The target is a glutathione S-transferase family protein from Kordiimonadaceae, and the sequence here may be a single domain of it. The binding site spans several helices and nearby loops, mixing hydrophobic side chains with charged and polar ones.

Target sequence: MSRTVYFVSGSPFAWRVMLALGLKGLDYQAKRLVFDEGDTQKPEYLALNPRGKVPTLVDGEVTVYESLAILAFLDRAYPDVPLLGETPADAALVWRRALEIDNYLASALTGAARPIFTQTFAGKEAEINENFAKVRAEIENTAGWLDGNDFMAGSAPTAVDVSLYPPLAMLRRVGPQLAGVPGIEANLPDFETDLPELAAWMKRVEALPGFDAAYPPHWREAA

The binder is a 120-residue nanobody that starts as: QGQLVESGGGLVQPGGSLRLSCADAGSTEVFLAMGWYRQAPGKERELVARITGRGRTSYADFVKGRFTISRDNAKSTLYLQMNSLKPEDTAMYYCAKRVLREGWELTDYWGQGTRVTVSA

In silico complex, binder last:
């Protein structure tokens, strides 16, 4: 076995790749890095990923980073479980929705959270709340993508599902704790109550092959 | 980054009172919650009381109205008023602060603790 994924626990982009590996039935070594310990900035890691970010996949002699590029590599190298669409129309749909997740949902999440986790919050409440409003709108938009199907681009999981699940799971975990922060009006939906079709979809993703192996380790550790 | 420093522990008789303080000096961090935890010898550390930045409080069942958590935001100091103390309250008491860090990581910072002993 020569397949290694470098990740930070809870990173949505790294989690995406690990979920995809699970769906394809591919074994891998999950090599955990810790951001606060500077792991992504060490020379050994920068030699694999000069951006100093996660994920990075090493598969034999191939090293690839950027999570969607990793998915494209996996689909070409291991085509038995396709994740990026088999027809031009399916590929266009899958790629468009995966990019919408990154460009609109993930972007707004970063904009909402960055002032909080860089500890530069004071005076930025309006900016944070504006970005949470965008997050809410994008979550509701993605619920519409199901359109009566079991998964986000049809009857089988694709890159859209593995791209969307991690940020939503993170919001489900962290969102309630934001209610205690003065000036923050995250107003994130309770998926079970407010978006039951999306909650049901999350349970279907949680039942997919390899899900448990991809679960963020620090979410299992004692609080 | 700030340092959490507890004080106010000591020896007290059953039925007595103590007020614990936790100074969060030099910190400007936004926090999700602060709390008091305790650890008796040979036992796991357990939550006693928690307060959010908005001032919402919660308490462990064993507190039964005897303790009150509060925070003075101007002084960046967390308090635990402990009344009607029992021998079972004997423990090291720790202050903790929960923040959101890079990578959406929930991180707890801990003080060094202050000892409370309740005995005749």
């Amino acid at each position: 076995m020569s397949r290694t994924v470098y990740f930070v626990s809870g990173s949505p982009f790294a989690w995406r790749v690990m979920l995809a590996l699970g769906l394809k039935g591919l074994d891998y070594q999950a090599k955990r890095l810790v951001f606060d310990e500077g792991d992504t900035q060490k020379p050994e890691y920068l030699a694999l990923n000069p951006r100093g970010k996660v994920p990075t996949l090493v598969d034999g002699e191939v090293t690839v980073y950027e999570s969607l590029a990793i998915l494209a590599f996996l689909d070409r190298a291991y085509p038995d479980v396709p994740l990026l669409g088999e027809t031009p129309a399916d590929a266009a749909l899958v790629w468009r929705r995966a990019l919408e997740i990154d460009n609109y949902l993930a972007s707004a999440l970063t904009g909402a959270a960055r002032p909080i986790f860089t500890q530069t919050f004071a005076g930025k409440e309006a900016e944070i709340n504006e970005n949470f409003a965008k997050v809410r709108a994008e979550i509701e938009n993605t619920a519409g993508w199901l359109d009566g199907n079991d998964f986000m681009a049809g009857s089988a999981p694709t890159a859209v599902d593995v791209s969307l699940y991690p940020p939503l799971a993170m919001l489900r975990r962290v969102g309630p704790q934001l209610a205690g922060v003065p000036g923050i009006e995250a107003n994130l939906p309770d998926f079970e109550t407010d978006l039951p079709e999306l909650a049901a979809w999350m349970k279907r993703v949680e039942a997919l092959p390899g899900f448990d192996a991809a679960y963020p380790p620090h979410w299992r550790e004692a609080a | 980054q700030g340092q959490l420093v507890e004080s106010g522990g000591g020896l007290v008789q059953p039925g007595g009172s103590l007020r614990l303080s936790c100074a969060d000096a030099g910190s400007t961090e936004v926090f999700l919650a602060m709390g008091w935890y305790r650890q008796a010898p040979g036992k796991e550390r357990e939550l006693v009381a928690r307060i959010t930045g908005r001032g919402r409080t919660s308490y462990a069942d064993f507190v039964k109205g005897r303790f009150t958590i509060s925070r003075d935001n101007a002084k960046s100091t967390l308090y635990l008023q402990m009344n009607s103390l029992k021998p079972e309250d004997t423990a090291m008491y720790y202050c903790a602060k929960r923040v959101l860090r890079e990578g959406w990581e929930l991180t707890d910072y801990w003080g060094q603790g202050t000892r409370v002993t309740v005995s005749a």

Residues are numbered sequentially along each chain, without an antibody scheme. Every structure and binding outcome below is a computer prediction, and none has been measured.

At the start, the nanobody's CDR2 lies along target residues A179 to E185, CDR1 meets target Q119, F121 and V181, and CDR3 reaches across the helices. Each candidate is made from the reference, meaning the best design so far, and compared with it. Edits are always on the binder.

The first candidate is F31->L in CDR1, where the phenylalanine only grazes target V181. Predicted binding is much stronger, and this becomes the reference. The leucine makes just as little contact, but the interface shifts around it: binder L32 gains target Q177 and binder W104 gains target I116 and F132, while binder E29 and L100 lose contacts. The benefit is probably indirect, with the smaller side chain letting the loops settle differently.

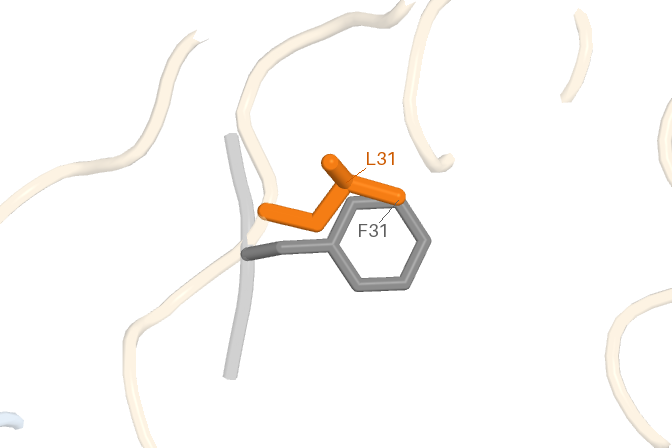
F31->L, with the old side chain in gray and the new in orange; target residues, blue in close-ups, are too distant to appear here. The close-ups each come from a single predicted structure, whose polar contacts are dashed; the discussion ignores those that don't recur across predictions.

Next is G103->L in CDR3, replacing a glycine that brushes target F117. The edit is predicted to weaken binding and is set aside. Leucine reaches target V8, so the contacts alone do not explain the loss. The loop, in its present sequence, may not accommodate the extra bulk well.

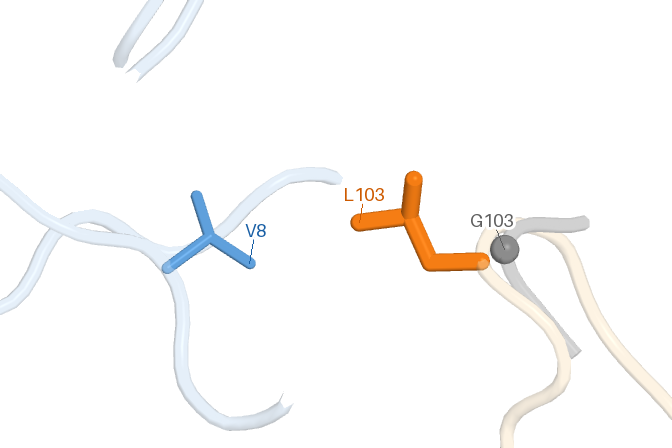
G103->L beside target V8.

E102->P changes a glutamate that rests against target F117. This is predicted to be helpful, and the proline joins the reference. It keeps the same partner, and a nonpolar ring plausibly suits that phenylalanine better than a charged side chain does. Proline may also steady CDR3.

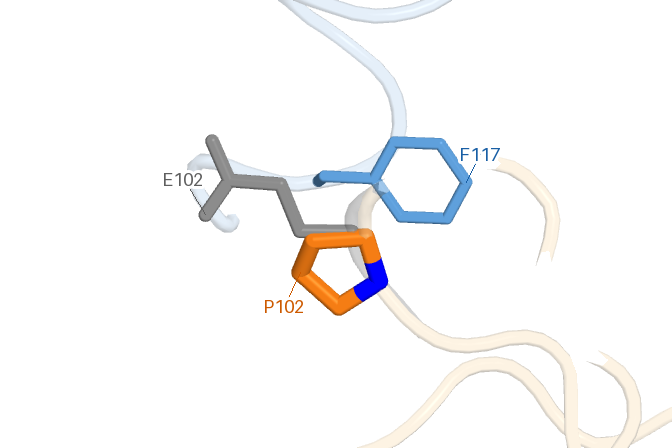
E102->P beside target F117.

W104->Y/E105->D alters two CDR3 neighbors. The tryptophan sits in a hydrophobic pocket of target L109, A112, A113, I116, F117, F132, M170 and V174, and the glutamate hydrogen-bonds to target H218. Predicted binding is far weaker, so the reference stands. No reliable bound arrangement emerges to inspect. A smaller, more polar tyrosine might fill the pocket poorly, though this pair alone cannot assign blame.

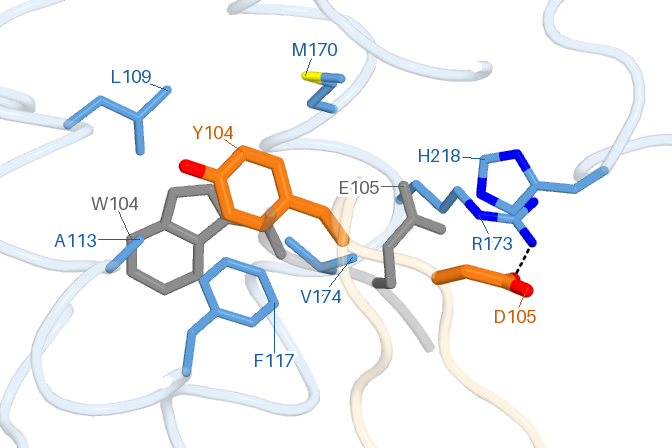
W104->Y/E105->D among target residues including L109, F117, M170 and H218.

L106->D puts an acid in place of a CDR3 leucine that lies against target V174 and Q177. It is predicted to be very harmful and is dropped. Here too the nanobody cannot be placed with confidence. The likely problem is that a short, charged side chain gives up nonpolar contact and is costly to shield from water.

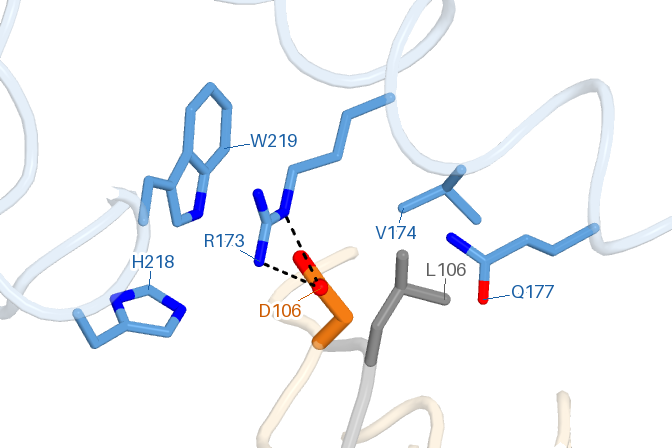
L106->D with target R173, V174, Q177, H218 and W219.

E105->D now comes alone, shortening the side chain that bonds to target H218. The edit is predicted to be harmless but no real gain, and the reference keeps its glutamate. Aspartate preserves both the hydrogen bond and the packing with that histidine. This points to W104->Y as the main cause of the earlier pair's loss.

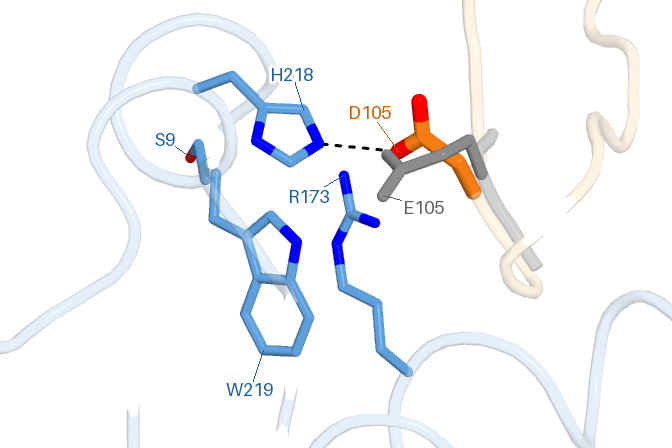
E105->D with target S9, R173, H218 and W219.

In R101->N, the residue being replaced is a CDR3 arginine that forms a salt bridge with target D36. Predicted binding is weaker, so arginine stays. Asparagine loses the bridge and only skims target F117, which suggests that this position needs reach and positive charge.

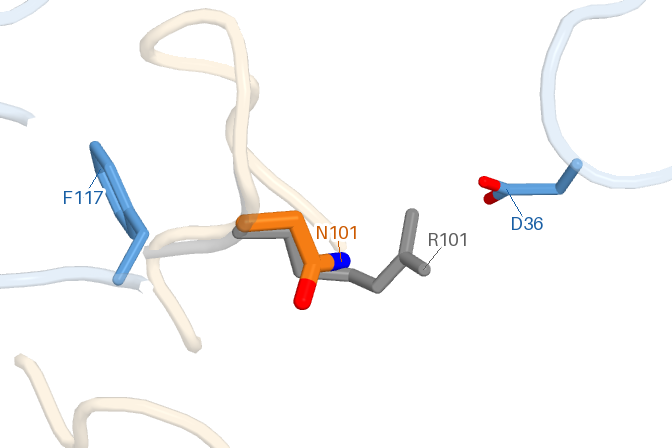
R101->N with target D36 and F117.

R54->N/E105->D pairs a CDR2 edit with the same shortening beside target H218. Binder R54 hydrogen-bonds to the backbone of target A179, V181 and I184, lies along G180 to P182, and forms a salt bridge with E185. Predicted binding is about the same, and neither edit is adopted. Binder D105 still bonds to the histidine. The asparagine loses the salt bridge but keeps the bond to target A179, a backbone-to-backbone bond with G180, and packing against G180 and P182. That reduced hold on the loop appears to be enough.

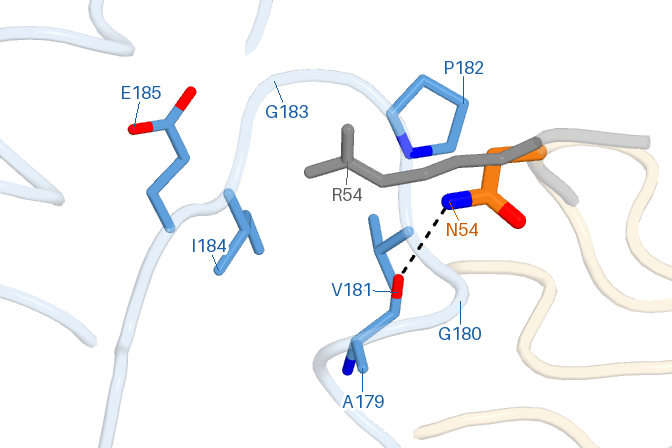
R54->N along target A179 to E185.

R54->S/R101->G replaces both arginines, the one on that target loop and the one paired with target D36. Together the edits are predicted to weaken binding greatly, and both are discarded. There is no trustworthy model of this complex. Neither new residue can form a salt bridge, and glycine may loosen CDR3, so two separate anchors may be failing at once.

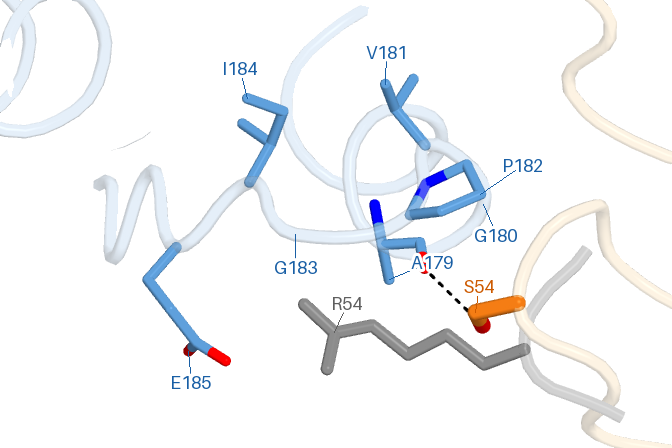
R54->S along target A179 to E185.

E105->D/L106->Y changes the glutamate at target H218 and the leucine against target V174 and Q177. The pair is predicted to strengthen binding and becomes the reference. Aspartate keeps its histidine contacts and adds a salt bridge to target R173, while tyrosine lies against R173 and Q177. Elsewhere, binder V30 gains target F121, binder L100 gains target L178, and binder W104 trades contact with target V174 for a hydrogen bond to the backbone of L109. Since aspartate alone made little difference, the gain probably comes from the tyrosine or from the two cooperating around the target arginine.

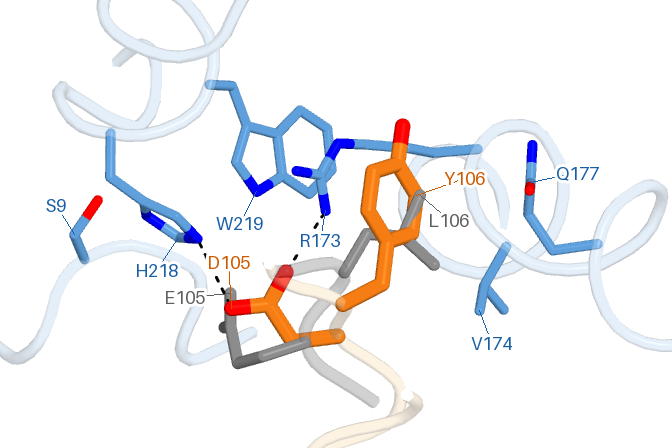
E105->D/L106->Y with target residues including R173, V174, Q177 and H218.

Back in CDR2, R50->K/R54->W replaces an arginine that hydrogen-bonds to target Q177 and the arginine on the target loop. Predicted binding is much weaker, leaving the reference unchanged. Lysine finds no lasting contact, and tryptophan rests on target P182 and G183 without the old hydrogen bonds or salt bridge. Contacts in CDR1 and CDR3 shift too. Bulk seems a poor substitute for bonding to the target backbone, although either edit could drive the loss.

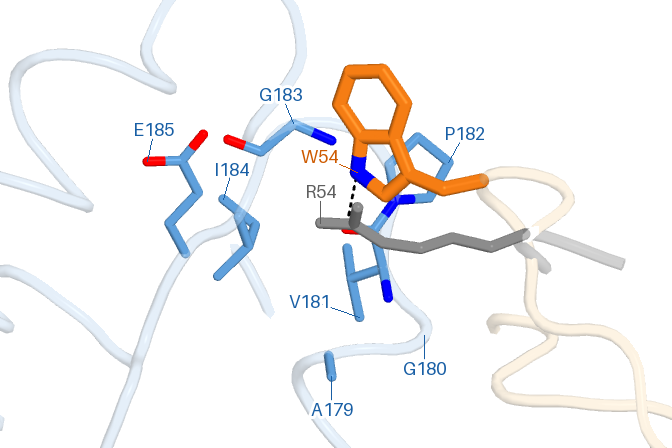
R54->W along target A179 to E185.

R98->H/G103->Y edits a CDR3 arginine bonded to target Q177 and the glycine, which now lightly touches target M170. The combination is predicted to be harmful and is not kept. Histidine retains the bond, while tyrosine makes only glancing contact with target F35, F117 and M170. Binder Y106 gains a hydrogen bond to target R173, but binder W104 loses its bond to target L109. A disturbed tryptophan is one possible reason, though the contacts give no clear answer.

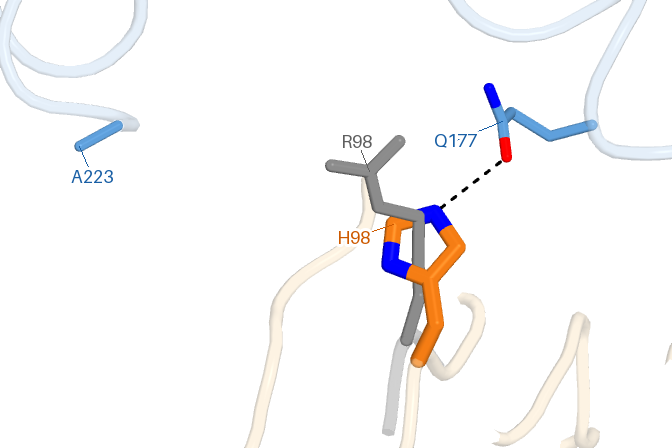
R98->H with target Q177 and A223.

P102->Y/Y106->L replaces the proline on target F117 and reverts the tyrosine on target R173 and Q177. Binding is predicted to weaken, so both reference residues remain. The new tyrosine meets target F35 as well as F117, and the leucine meets target R173, V174 and Q177. However, the contacts with target F121, L178 and the L109 backbone that arrived with E105->D/L106->Y disappear. Extra local contact may be coming at the expense of the wider fit.

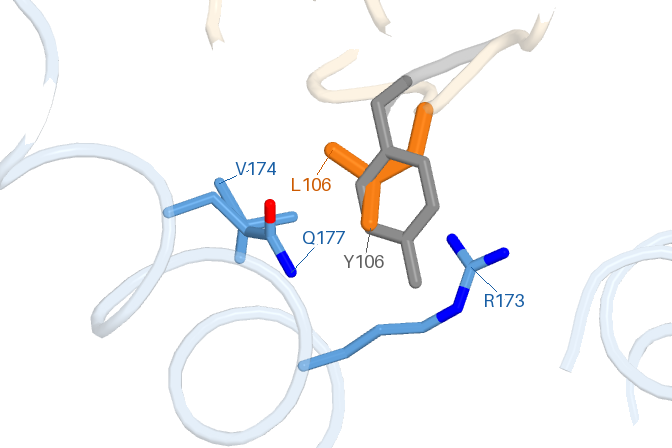
Y106->L with target R173, V174 and Q177.

L32->I/G103->L changes the CDR1 leucine against target Q177 and revisits the glycine near target M170. Predicted binding is stronger, and both edits enter the reference. Isoleucine keeps the glutamine contact, and binder L103 now settles against target S11 and F35, where earlier it met V8. The intervening edits at binder positions 102, 105 and 106 may have positioned it better, but its effect cannot be separated from that of L32->I.

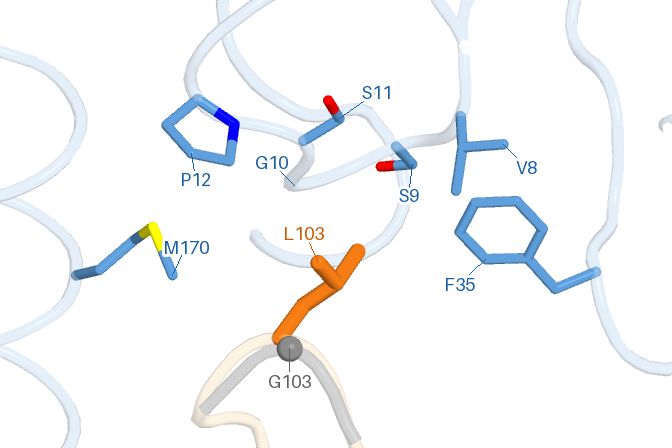
G103->L with target V8 to P12, F35 and M170.

D105->E/Y106->T alters the aspartate that engages target R173 and H218 and the tyrosine lying across target R173, V174 and Q177. This candidate is predicted to weaken binding and is set aside. Glutamate hydrogen-bonds to target H218 and W219 but lacks the salt bridge, threonine keeps only target Q177, and binder L103 loses target S11. Letting go of the target arginine and covering less of its helix probably accounts for the decline.

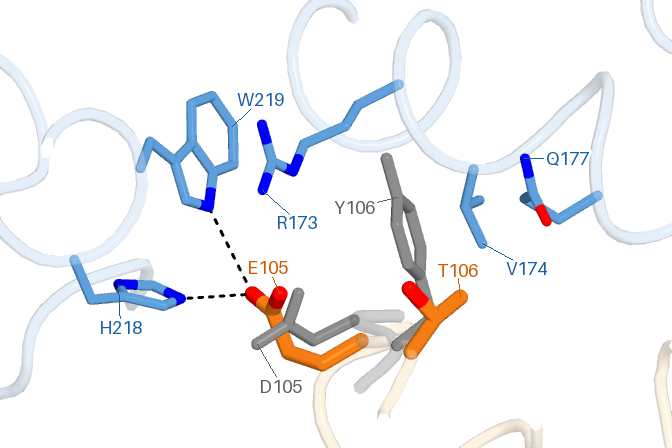
D105->E/Y106->T with target R173, V174, Q177, H218 and W219.

The best design overall therefore carries F31->L/L32->I/E102->P/G103->L/E105->D/L106->Y. Its predicted binding is much stronger than that of the starting nanobody, and its interface is modelled with confidence.

Final sequence: QGQLVESGGGLVQPGGSLRLSCADAGSTEVLIAMGWYRQAPGKERELVARITGRGRTSYADFVKGRFTISRDNAKSTLYLQMNSLKPEDTAMYYCAKRVLRPLWDYTDYWGQGTRVTVSA

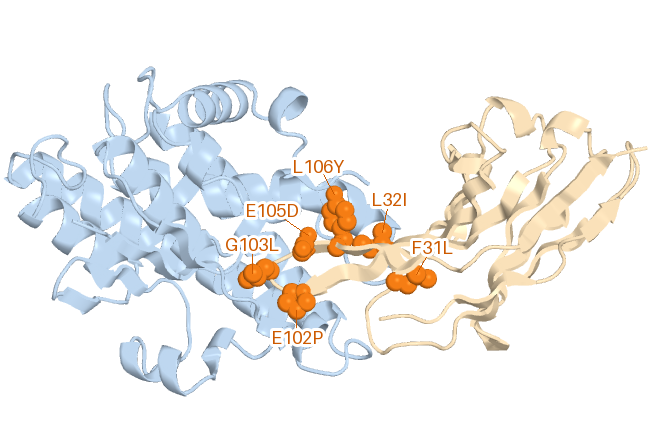
The final complex, with the target in pale blue, the binder in pale orange and the changed side chains as orange spheres.

For this target, the predictions favor a hydrophobic CDR3 core flanked by charge pairs. Binder W104 fills the pocket between the helices, proline at 102 rests on target F117, and a large side chain at 106 covers target R173 to Q177, with tyrosine beside aspartate at 105 the best pairing tried. That aspartate engages target R173 and H218, while arginine at binder 101 pairs with target D36. In CDR2, position 54 appears to need hydrogen bonds to the target loop's backbone, which arginine or asparagine can supply. Leucine is favored over phenylalanine at binder 31, and leucine at 103 is favored only in the later setting, together with isoleucine at 32.

The predictions argue against shrinking W104, putting aspartate at 106 or removing the charge at 101. They also disfavor the combinations that put serine or tryptophan at 54, tyrosine at 102 or 103, or threonine at 106.